Antibody Fv design against a PEGA domain-containing protein

The target was a PEGA domain-containing protein from candidate-phyla bacteria, possibly a single domain of the full protein. Its site comprised two strands, one rich in glutamate, together with nearby loops and the end of a helix.

Target sequence: MIAFGGYSLWLASKNKKKVQAFLDQNPNAAKVYIKNKIGALGSGSLGVYSVDGEARNMVMMFSEGTKTGFYLTPGAHTITVGYQKTRASLVYQSVNTTYEPTELEIEVEAYKTYQLSFNEKEEHFDFEEKN

Starting Fv: VH: DVQLQESGPSLVKPSQTLSLTCSVTGDVSSIHTWSWIRKFPGNRLEYMGYVGLLGLTRYNPSLKSRISITRDTSKNQYYLDLNSVTTEDTATYYCANNNLDYWGQGTLVTVSA VL: DIVLTQSPATLSVTPGNSVSLSCRASQSIRIALHWYQQKSHESPRLLIKYASTLVSGIPSRFSGSGSGTDFTLSINSVETEDFGMYFCQQDLKLTPTFGGGTKLEIK

Structure prediction before any mutation:
Amino acid sequence: MIAFGGYSLWLASKNKKKVQAFLDQNPNAAKVYIKNKIGALGSGSLGVYSVDGEARNMVMMFSEGTKTGFYLTPGAHTITVGYQKTRASLVYQSVNTTYEPTELEIEVEAYKTYQLSFNEKEEHFDFEEKN
Amino acid sequence: DVQLQESGPSLVKPSQTLSLTCSVTGDVSSIHTWSWIRKFPGNRLEYMGYVGLLGLTRYNPSLKSRISITRDTSKNQYYLDLNSVTTEDTATYYCANNNLDYWGQGTLVTVSA
Amino acid sequence: DIVLTQSPATLSVTPGNSVSLSCRASQSIRIALHWYQQKSHESPRLLIKYASTLVSGIPSRFSGSGSGTDFTLSINSVETEDFGMYFCQQDLKLTPTFGGGTKLEIK
């Protein structure tokens, strides 16, 4: 337990240094917040698998307390995203639904902030500018 | 390690459609959007628009509905169509990547009767 | 539209002397300003990005400064290969715009 905590803190520090180097090279980067759901009846988790064909470990992820997201350079990007939800079941204690990975083509402007979310009712991803 | 090359007619008559091709070779996987830019006589540059890997487009409003940028990813080719041209569309046309740091060599298109 | 105004239109210089080229934006573009060189019969070449960051492989005699609306490209000790057109470009918006250019020519 404690040993895992130390290793996890070291990994988080390395990731922050990588992201800072990216921001130093891309001072006009846009921010994209990822909206997850947590509720009494279950949860929903949105994940970004790739940006412009680059694997997840090359995505410039950030954390701000309970909020997470990623940075993008200005312009058009192709991102691969996925969504997983968990709901209670009468037969099982919980049921996980994993939606097929989806490719989205999005545009971001310099210095702007966006939000990426999943509409569970209509089963599609939404990408919207914040503020 | 990526090369872009414009091709198409060098002379187009007024009212016709100007059609150009951008062929991409080398490390094509490093380019995810393809832009068209033109340089008029007198050295004025105008950004025309782009197309993304999945077909998303953005066009300069000054070109309104005259412009169409399309792609054939199986051939690594990207196309510019500019409708209803006039002599004011005479320019050198370039294709370029998303960051405008890789440019083709350019192709001069003259619009004249 | 964000208009970029470059001055002077033409700048004559003897090799070895230093010059400064101006680019003024019609509204603040923060540091979203980039500089290109275009020699005769060549494609534009990126020199400076984000107002002041020298692109890898570009000679250190080139430098950029400014933010907001007023930007400057400086060339210390101009060399004969430096003559040609210079353009500024902004990409604060998704449709970039270019300045009208400055022609750098031999005196």

Residues are numbered sequentially along the target, the heavy chain (HC) and the light chain (LC). All structures and binding outcomes here were computed, and none was measured.

In the starting model, HC CDR-H2 ran along the acidic strand holding target Glu103, Glu105 and Glu107, while HC His32 met target Asp52. The LC covered target Pro27, Asn28 and Tyr111. Each variant was compared with the parent sequence, meaning the best design up to that point.

1. Modeling suggested that, upon HC H32F and LC V55E, the binder lost much of its affinity for the target. HC His32 had rested against target Asp52 and hydrogen bonded to its backbone, which a phenylalanine side chain cannot do. LC Val55 had made no steady contact. The variant could not be placed reliably on the target, and the lost histidine was the likelier cause.

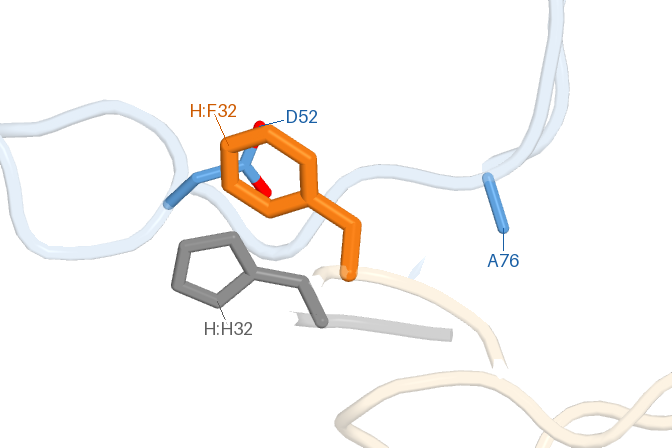
HC H32F overlaid on the parent pose near target Asp52 and Ala76, with the old side chain gray, the new one orange and target residues blue. Dashes in these pictures mark polar contacts in a single prediction; the description keeps to bonds found in a majority of the models.

2. Of the parent sequence and the HC G52R, HC L53H variant, the better predicted binder was the parent, by a wide margin. HC Gly52 had only grazed target Glu105, and HC Leu53 had bonded to that residue through its backbone. No dependable binding mode emerged. An arginine in place of glycine may have crowded the loop despite its complementary charge, though neither mutation was tested alone.

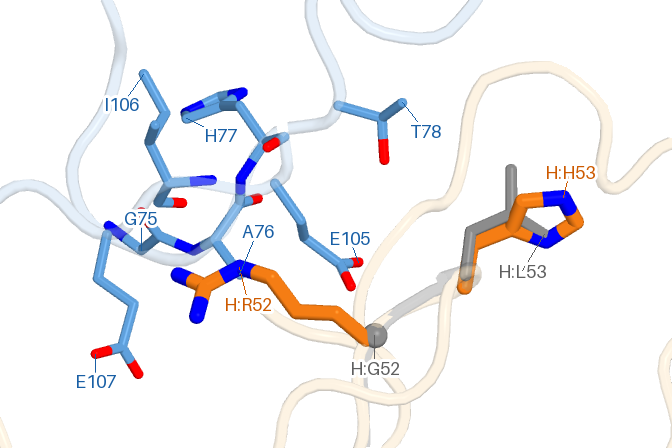
HC G52R and L53H overlaid on the parent pose near target Ala76, Thr78, Glu105 and Glu107.

3. The HC Y50H, HC G52N variant was expected to bind far less tightly than the parent sequence. HC Tyr50 had lain against target Ala76 and hydrogen bonded to target Glu107. The shorter histidine may not have reached the glutamate, and asparagine again put a side chain where HC Gly52 had none. The modeled placement was too uncertain to show which mattered.

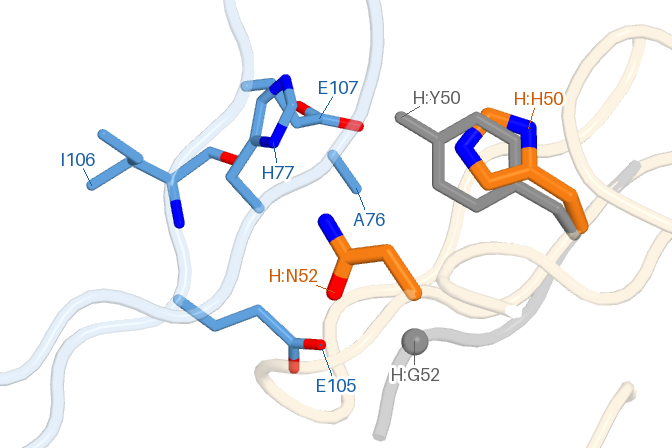
HC Y50H and G52N overlaid on the parent pose near target Ala76, Glu105 and Glu107.

4. LC L92V had a roughly neutral predicted influence on binding. Valine sat against target Tyr111 as leucine had, so the smaller aliphatic side chain apparently sufficed. Elsewhere, HC His32 gained a hydrogen bond to the backbone of target Ala76. The parent sequence was retained.

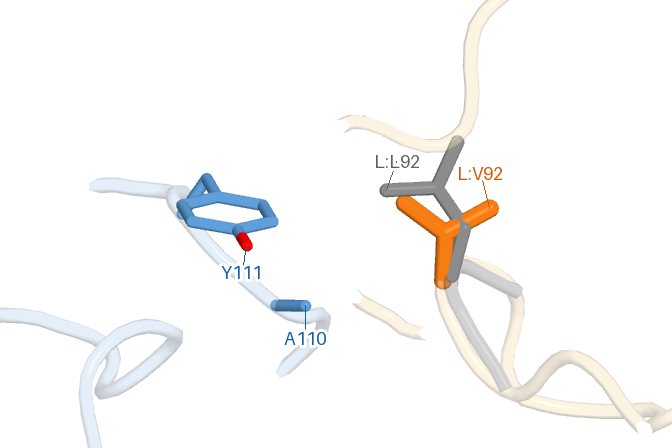
LC L92V beside target Ala110 and Tyr111.

5. With HC L56N and LC Y50S, modeling indicated a large loss of affinity. HC Leu56 had covered target Glu105 and Glu107 and made a backbone hydrogen bond to the former. LC Tyr50 had leaned on target Pro27 and Asn28 and hydrogen bonded to the latter. No reliable complex was obtained, plausibly because the small polar replacements gave up contact surface on both chains.

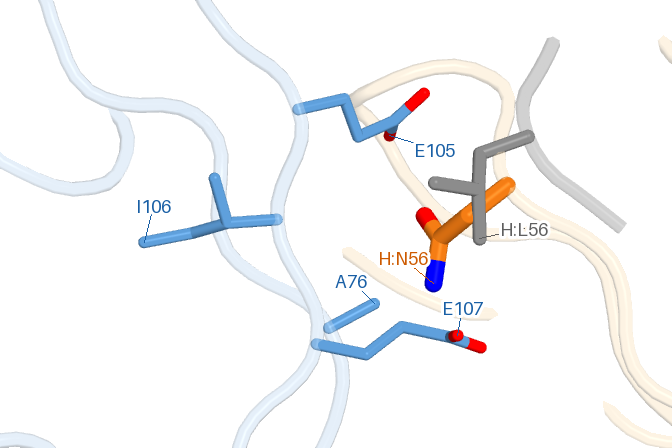
HC L56N overlaid on the parent pose near target Glu105, Ile106 and Glu107.

6. Between the HC T33W, HC R58Y variant and the parent sequence, the predictions strongly preferred the parent. HC Thr33 had just brushed target Ala76, and HC Arg58 had formed a salt bridge with target Glu107. Tyrosine cannot supply that charge, and tryptophan may have been too large beside the alanine. The variant's position on the target was left unresolved.

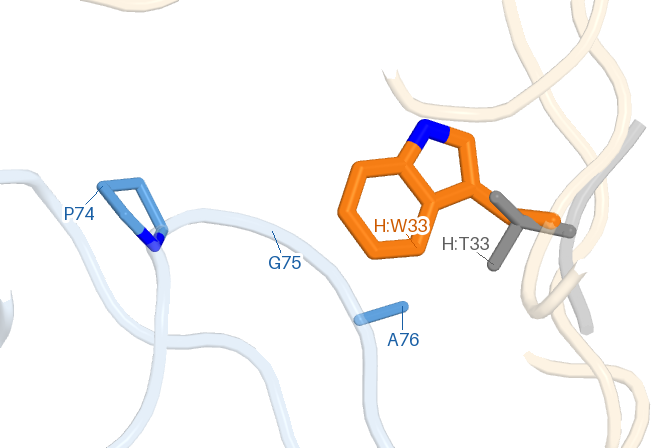
HC T33W overlaid on the parent pose near target Pro74, Gly75 and Ala76.

7. The HC L54Y, LC K49A variant was predicted to bind much more weakly than the parent sequence. HC Leu54 had nestled among target Thr78, Glu103 and Glu105, with its backbone bonded to Glu105, whereas the framework residue LC Lys49 had only skimmed target Gln25. No trustworthy pose was found. A poor fit of the rigid tyrosine ring seemed the likelier explanation.

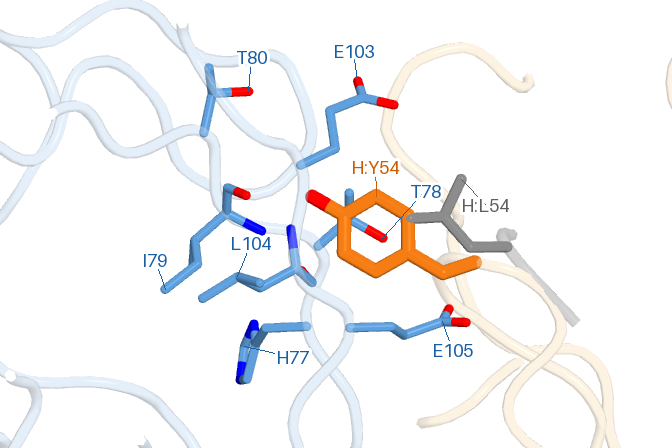
HC L54Y overlaid on the parent pose near target Thr78, Glu103 and Glu105.

8. HC Y50F and HC L54I together strongly disfavored modeled binding. Both were conservative mutations, yet the variant had no well-defined placement. Phenylalanine lacked the hydroxyl that let HC Tyr50 bond to target Glu107. Isoleucine branches closer to the backbone than leucine and may have disturbed the loop against target Glu105. Either could have been responsible.

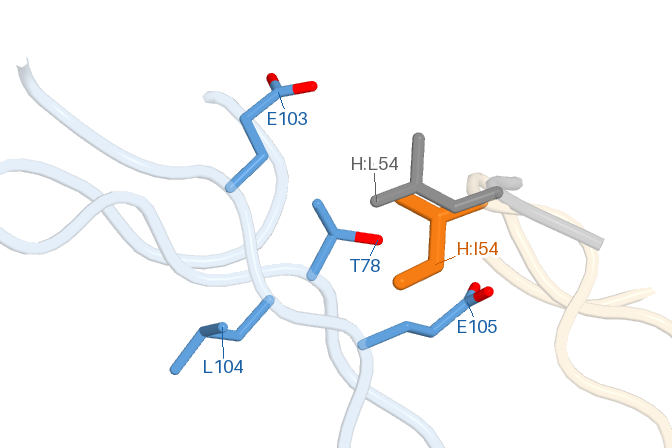
HC L54I overlaid on the parent pose near target Thr78, Glu103 and Glu105.

9. Modeling suggested that, upon HC L53R and LC L92V, the binder gained affinity. HC Arg53 kept the backbone hydrogen bond to target Glu105, LC Val92 stayed against target Tyr111, and the bond from HC His32 to the target Ala76 backbone reappeared. Because LC L92V alone had been neutral, the arginine probably made the difference, perhaps by bringing positive charge to an acidic surface. This variant became the parent sequence.

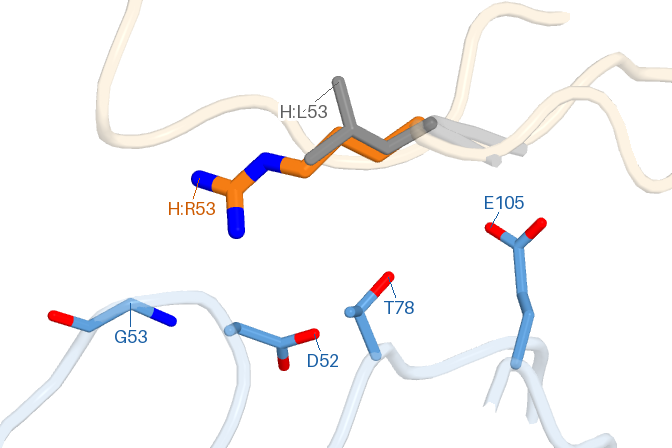
HC L53R near target Asp52, Gly53, Thr78 and Glu105.

10. Of the new parent sequence and its HC N99Y, LC V55E variant, neither was the clearly better predicted binder. HC Tyr99 reached target Thr73, where asparagine had made no steady contact, while LC position 55 still made none. The bond from HC His32 to target Ala76 was lost, as was a close approach of like charges between LC Lys93 and target Lys112. These changes may have offset one another, and neither mutation was kept.

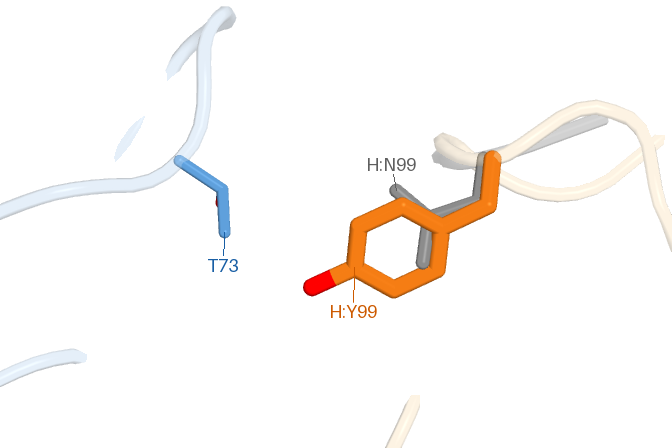
HC N99Y beside target Thr73.

11. The LC V55E, LC P96L variant was expected to bind more tightly than the parent sequence. Neither position steadily contacted the target before or after, so direct contacts did not explain the result. However, LC Asp91 gained a hydrogen bond to target Asn28. Replacing the proline may have let CDR-L3 settle differently, although that mutation was not isolated. Both were carried into the new parent sequence.

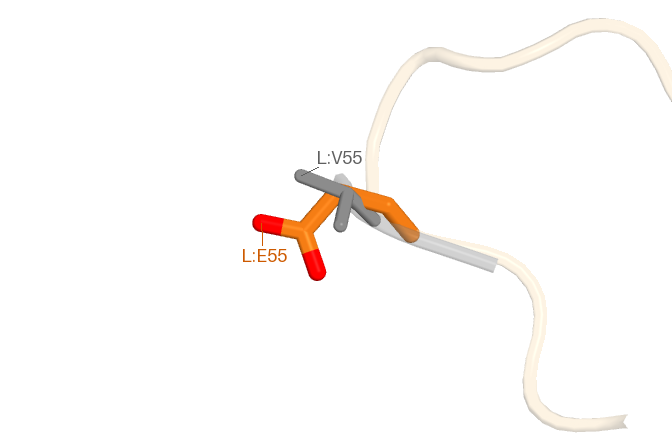
LC V55E, with no target residue close enough to be drawn.

12. HC H32F combined with LC V92L was strongly unfavorable to predicted binding. In the parent sequence, HC His32 touched target Asp52 and bonded to the target Ala76 backbone, and LC Val92 touched target Tyr111. The variant could not be positioned with confidence. Leucine had been tolerated at LC position 92 earlier, so suspicion again fell on the loss of histidine's polar ring.

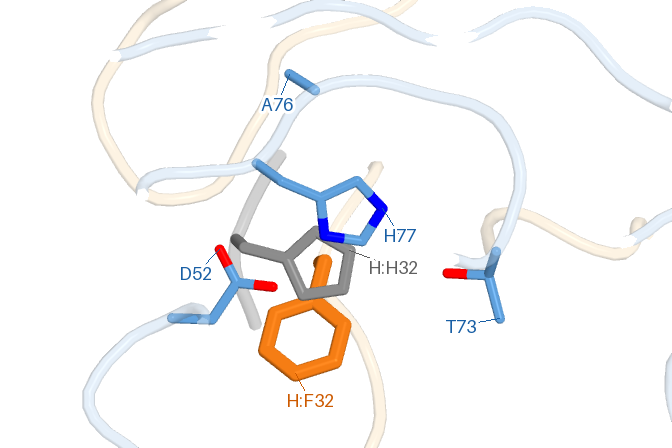
HC H32F near target Asp52, Thr73, Ala76 and His77.

13. After LC I29R and LC A32L, the modeled affinity fell sharply. LC Ile29 had made only slight contact with target Tyr111, and LC Ala32 with target Asn28 and Tyr111. No credible pose resulted. Arginine may have upset CDR-L1, where a hydrophobic residue at this position commonly anchors the loop, or leucine may have overfilled the space next to the target.

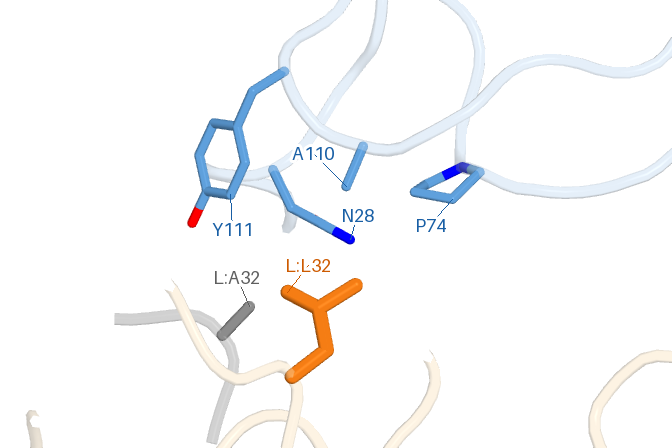
LC A32L near target Asn28, Pro74, Ala110 and Tyr111.

14. Of the parent sequence and the LC D91N variant, the better predicted binder was the variant. LC Asp91 had hydrogen bonded to target Asn28, and LC Asn91 did so through its backbone. Since asparagine is almost the same size, the benefit may have come from removing a negative charge from a partly enclosed spot on a largely acidic site. This variant became the parent sequence.

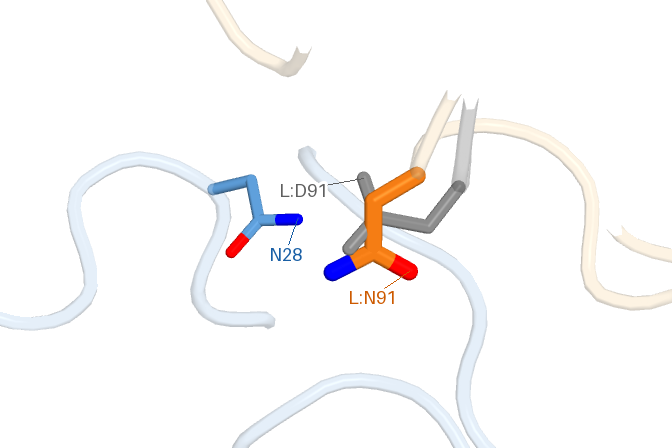
LC D91N beside target Asn28.

15. The HC L56E, HC R58Q variant was expected to bind far less tightly than the parent sequence. It placed an acid where HC Leu56 had covered target Glu105 and Glu107, and removed the charge behind the HC Arg58 salt bridge to Glu107. The prediction gave no dependable complex, consistent with repulsion from the acidic strand.

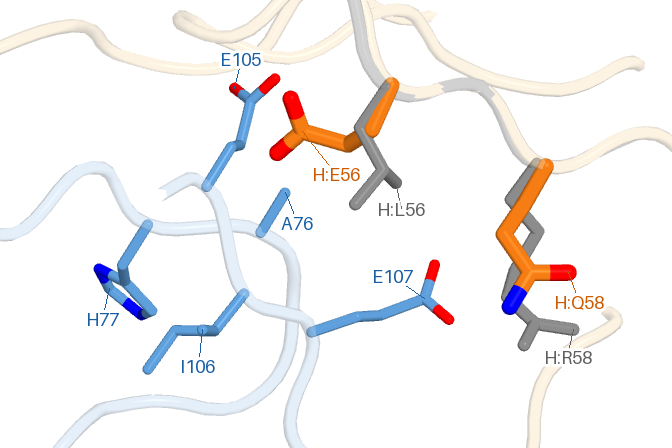
HC L56E and R58Q overlaid on the parent pose near target Ala76, Glu105 and Glu107.

16. HC Y50R with LC I31L strongly disfavored predicted binding. HC Arg50 made a salt bridge with target Glu107, replacing the tyrosine's hydrogen bond and its contact with target Ala76. LC Leu31 stayed against target Pro27 and added a backbone hydrogen bond to target Tyr111. Among other shifts, HC Arg53 traded a bond to the target Asp52 backbone for a salt bridge with target Glu103, and HC Thr33 lost contact with target Ala76. The new polar contacts did not account for the outcome, but lost packing around Ala76 may have contributed.

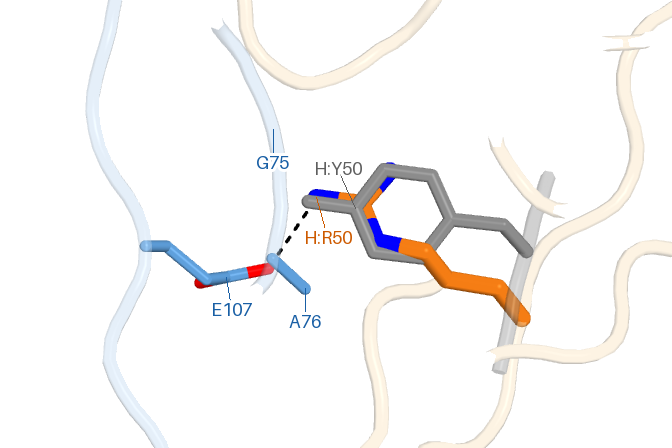
HC Y50R near target Gly75, Ala76 and Glu107.

The best design was variant 14, carrying HC L53R and LC V55E, D91N, L92V and P96L. It was predicted to bind far better than the starting Fv, with moderate confidence in the modeled interface.

Final Fv: VH: DVQLQESGPSLVKPSQTLSLTCSVTGDVSSIHTWSWIRKFPGNRLEYMGYVGRLGLTRYNPSLKSRISITRDTSKNQYYLDLNSVTTEDTATYYCANNNLDYWGQGTLVTVSA VL: DIVLTQSPATLSVTPGNSVSLSCRASQSIRIALHWYQQKSHESPRLLIKYASTLESGIPSRFSGSGSGTDFTLSINSVETEDFGMYFCQQNVKLTLTFGGGTKLEIK

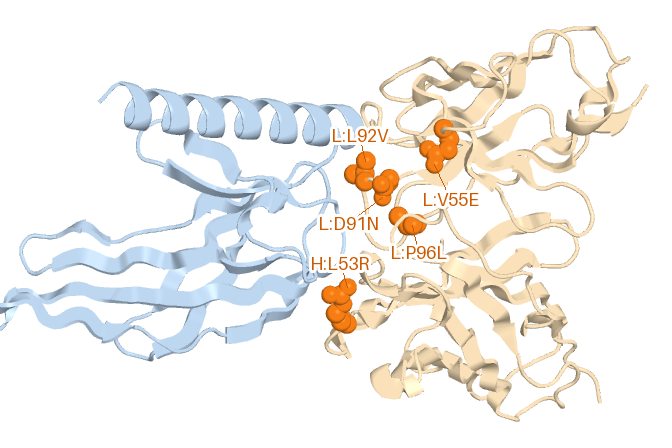
The final complex, with the target pale blue, the binder pale orange and side chains that differ from the start shown as orange spheres.

Overall, the predictions favored a CDR-H2 whose backbone, from HC position 53 to 56, hydrogen bonded to target Glu105. Leucines at HC 54 and 56 covered that strand, and HC Arg58 paired with target Glu107. HC Arg53 added positive charge and, in the final model, bonded to the target Asp52 backbone. Around target Ala76, the preferred residues were HC Tyr50 and His32, both rings able to hydrogen bond, with the small Thr33 alongside.

On the LC, the predictions favored Tyr50 against target Pro27 and Asn28, a neutral Asn91 bonded to Asn28, and compact Ala32 and Val92 against target Tyr111. LC Ile31 and Leu94 supplied further nonpolar contact, and the Glu55 and Leu96 pair appeared to help indirectly.

The changes to avoid were adding negative or removing positive charge opposite the glutamates, stripping hydrogen-bonding groups from HC 32 or 50, reshaping HC Leu54, and enlarging HC Gly52, HC Thr33 or LC Ala32. These mutations were all tested in pairs, so the case against any single one remained an inference.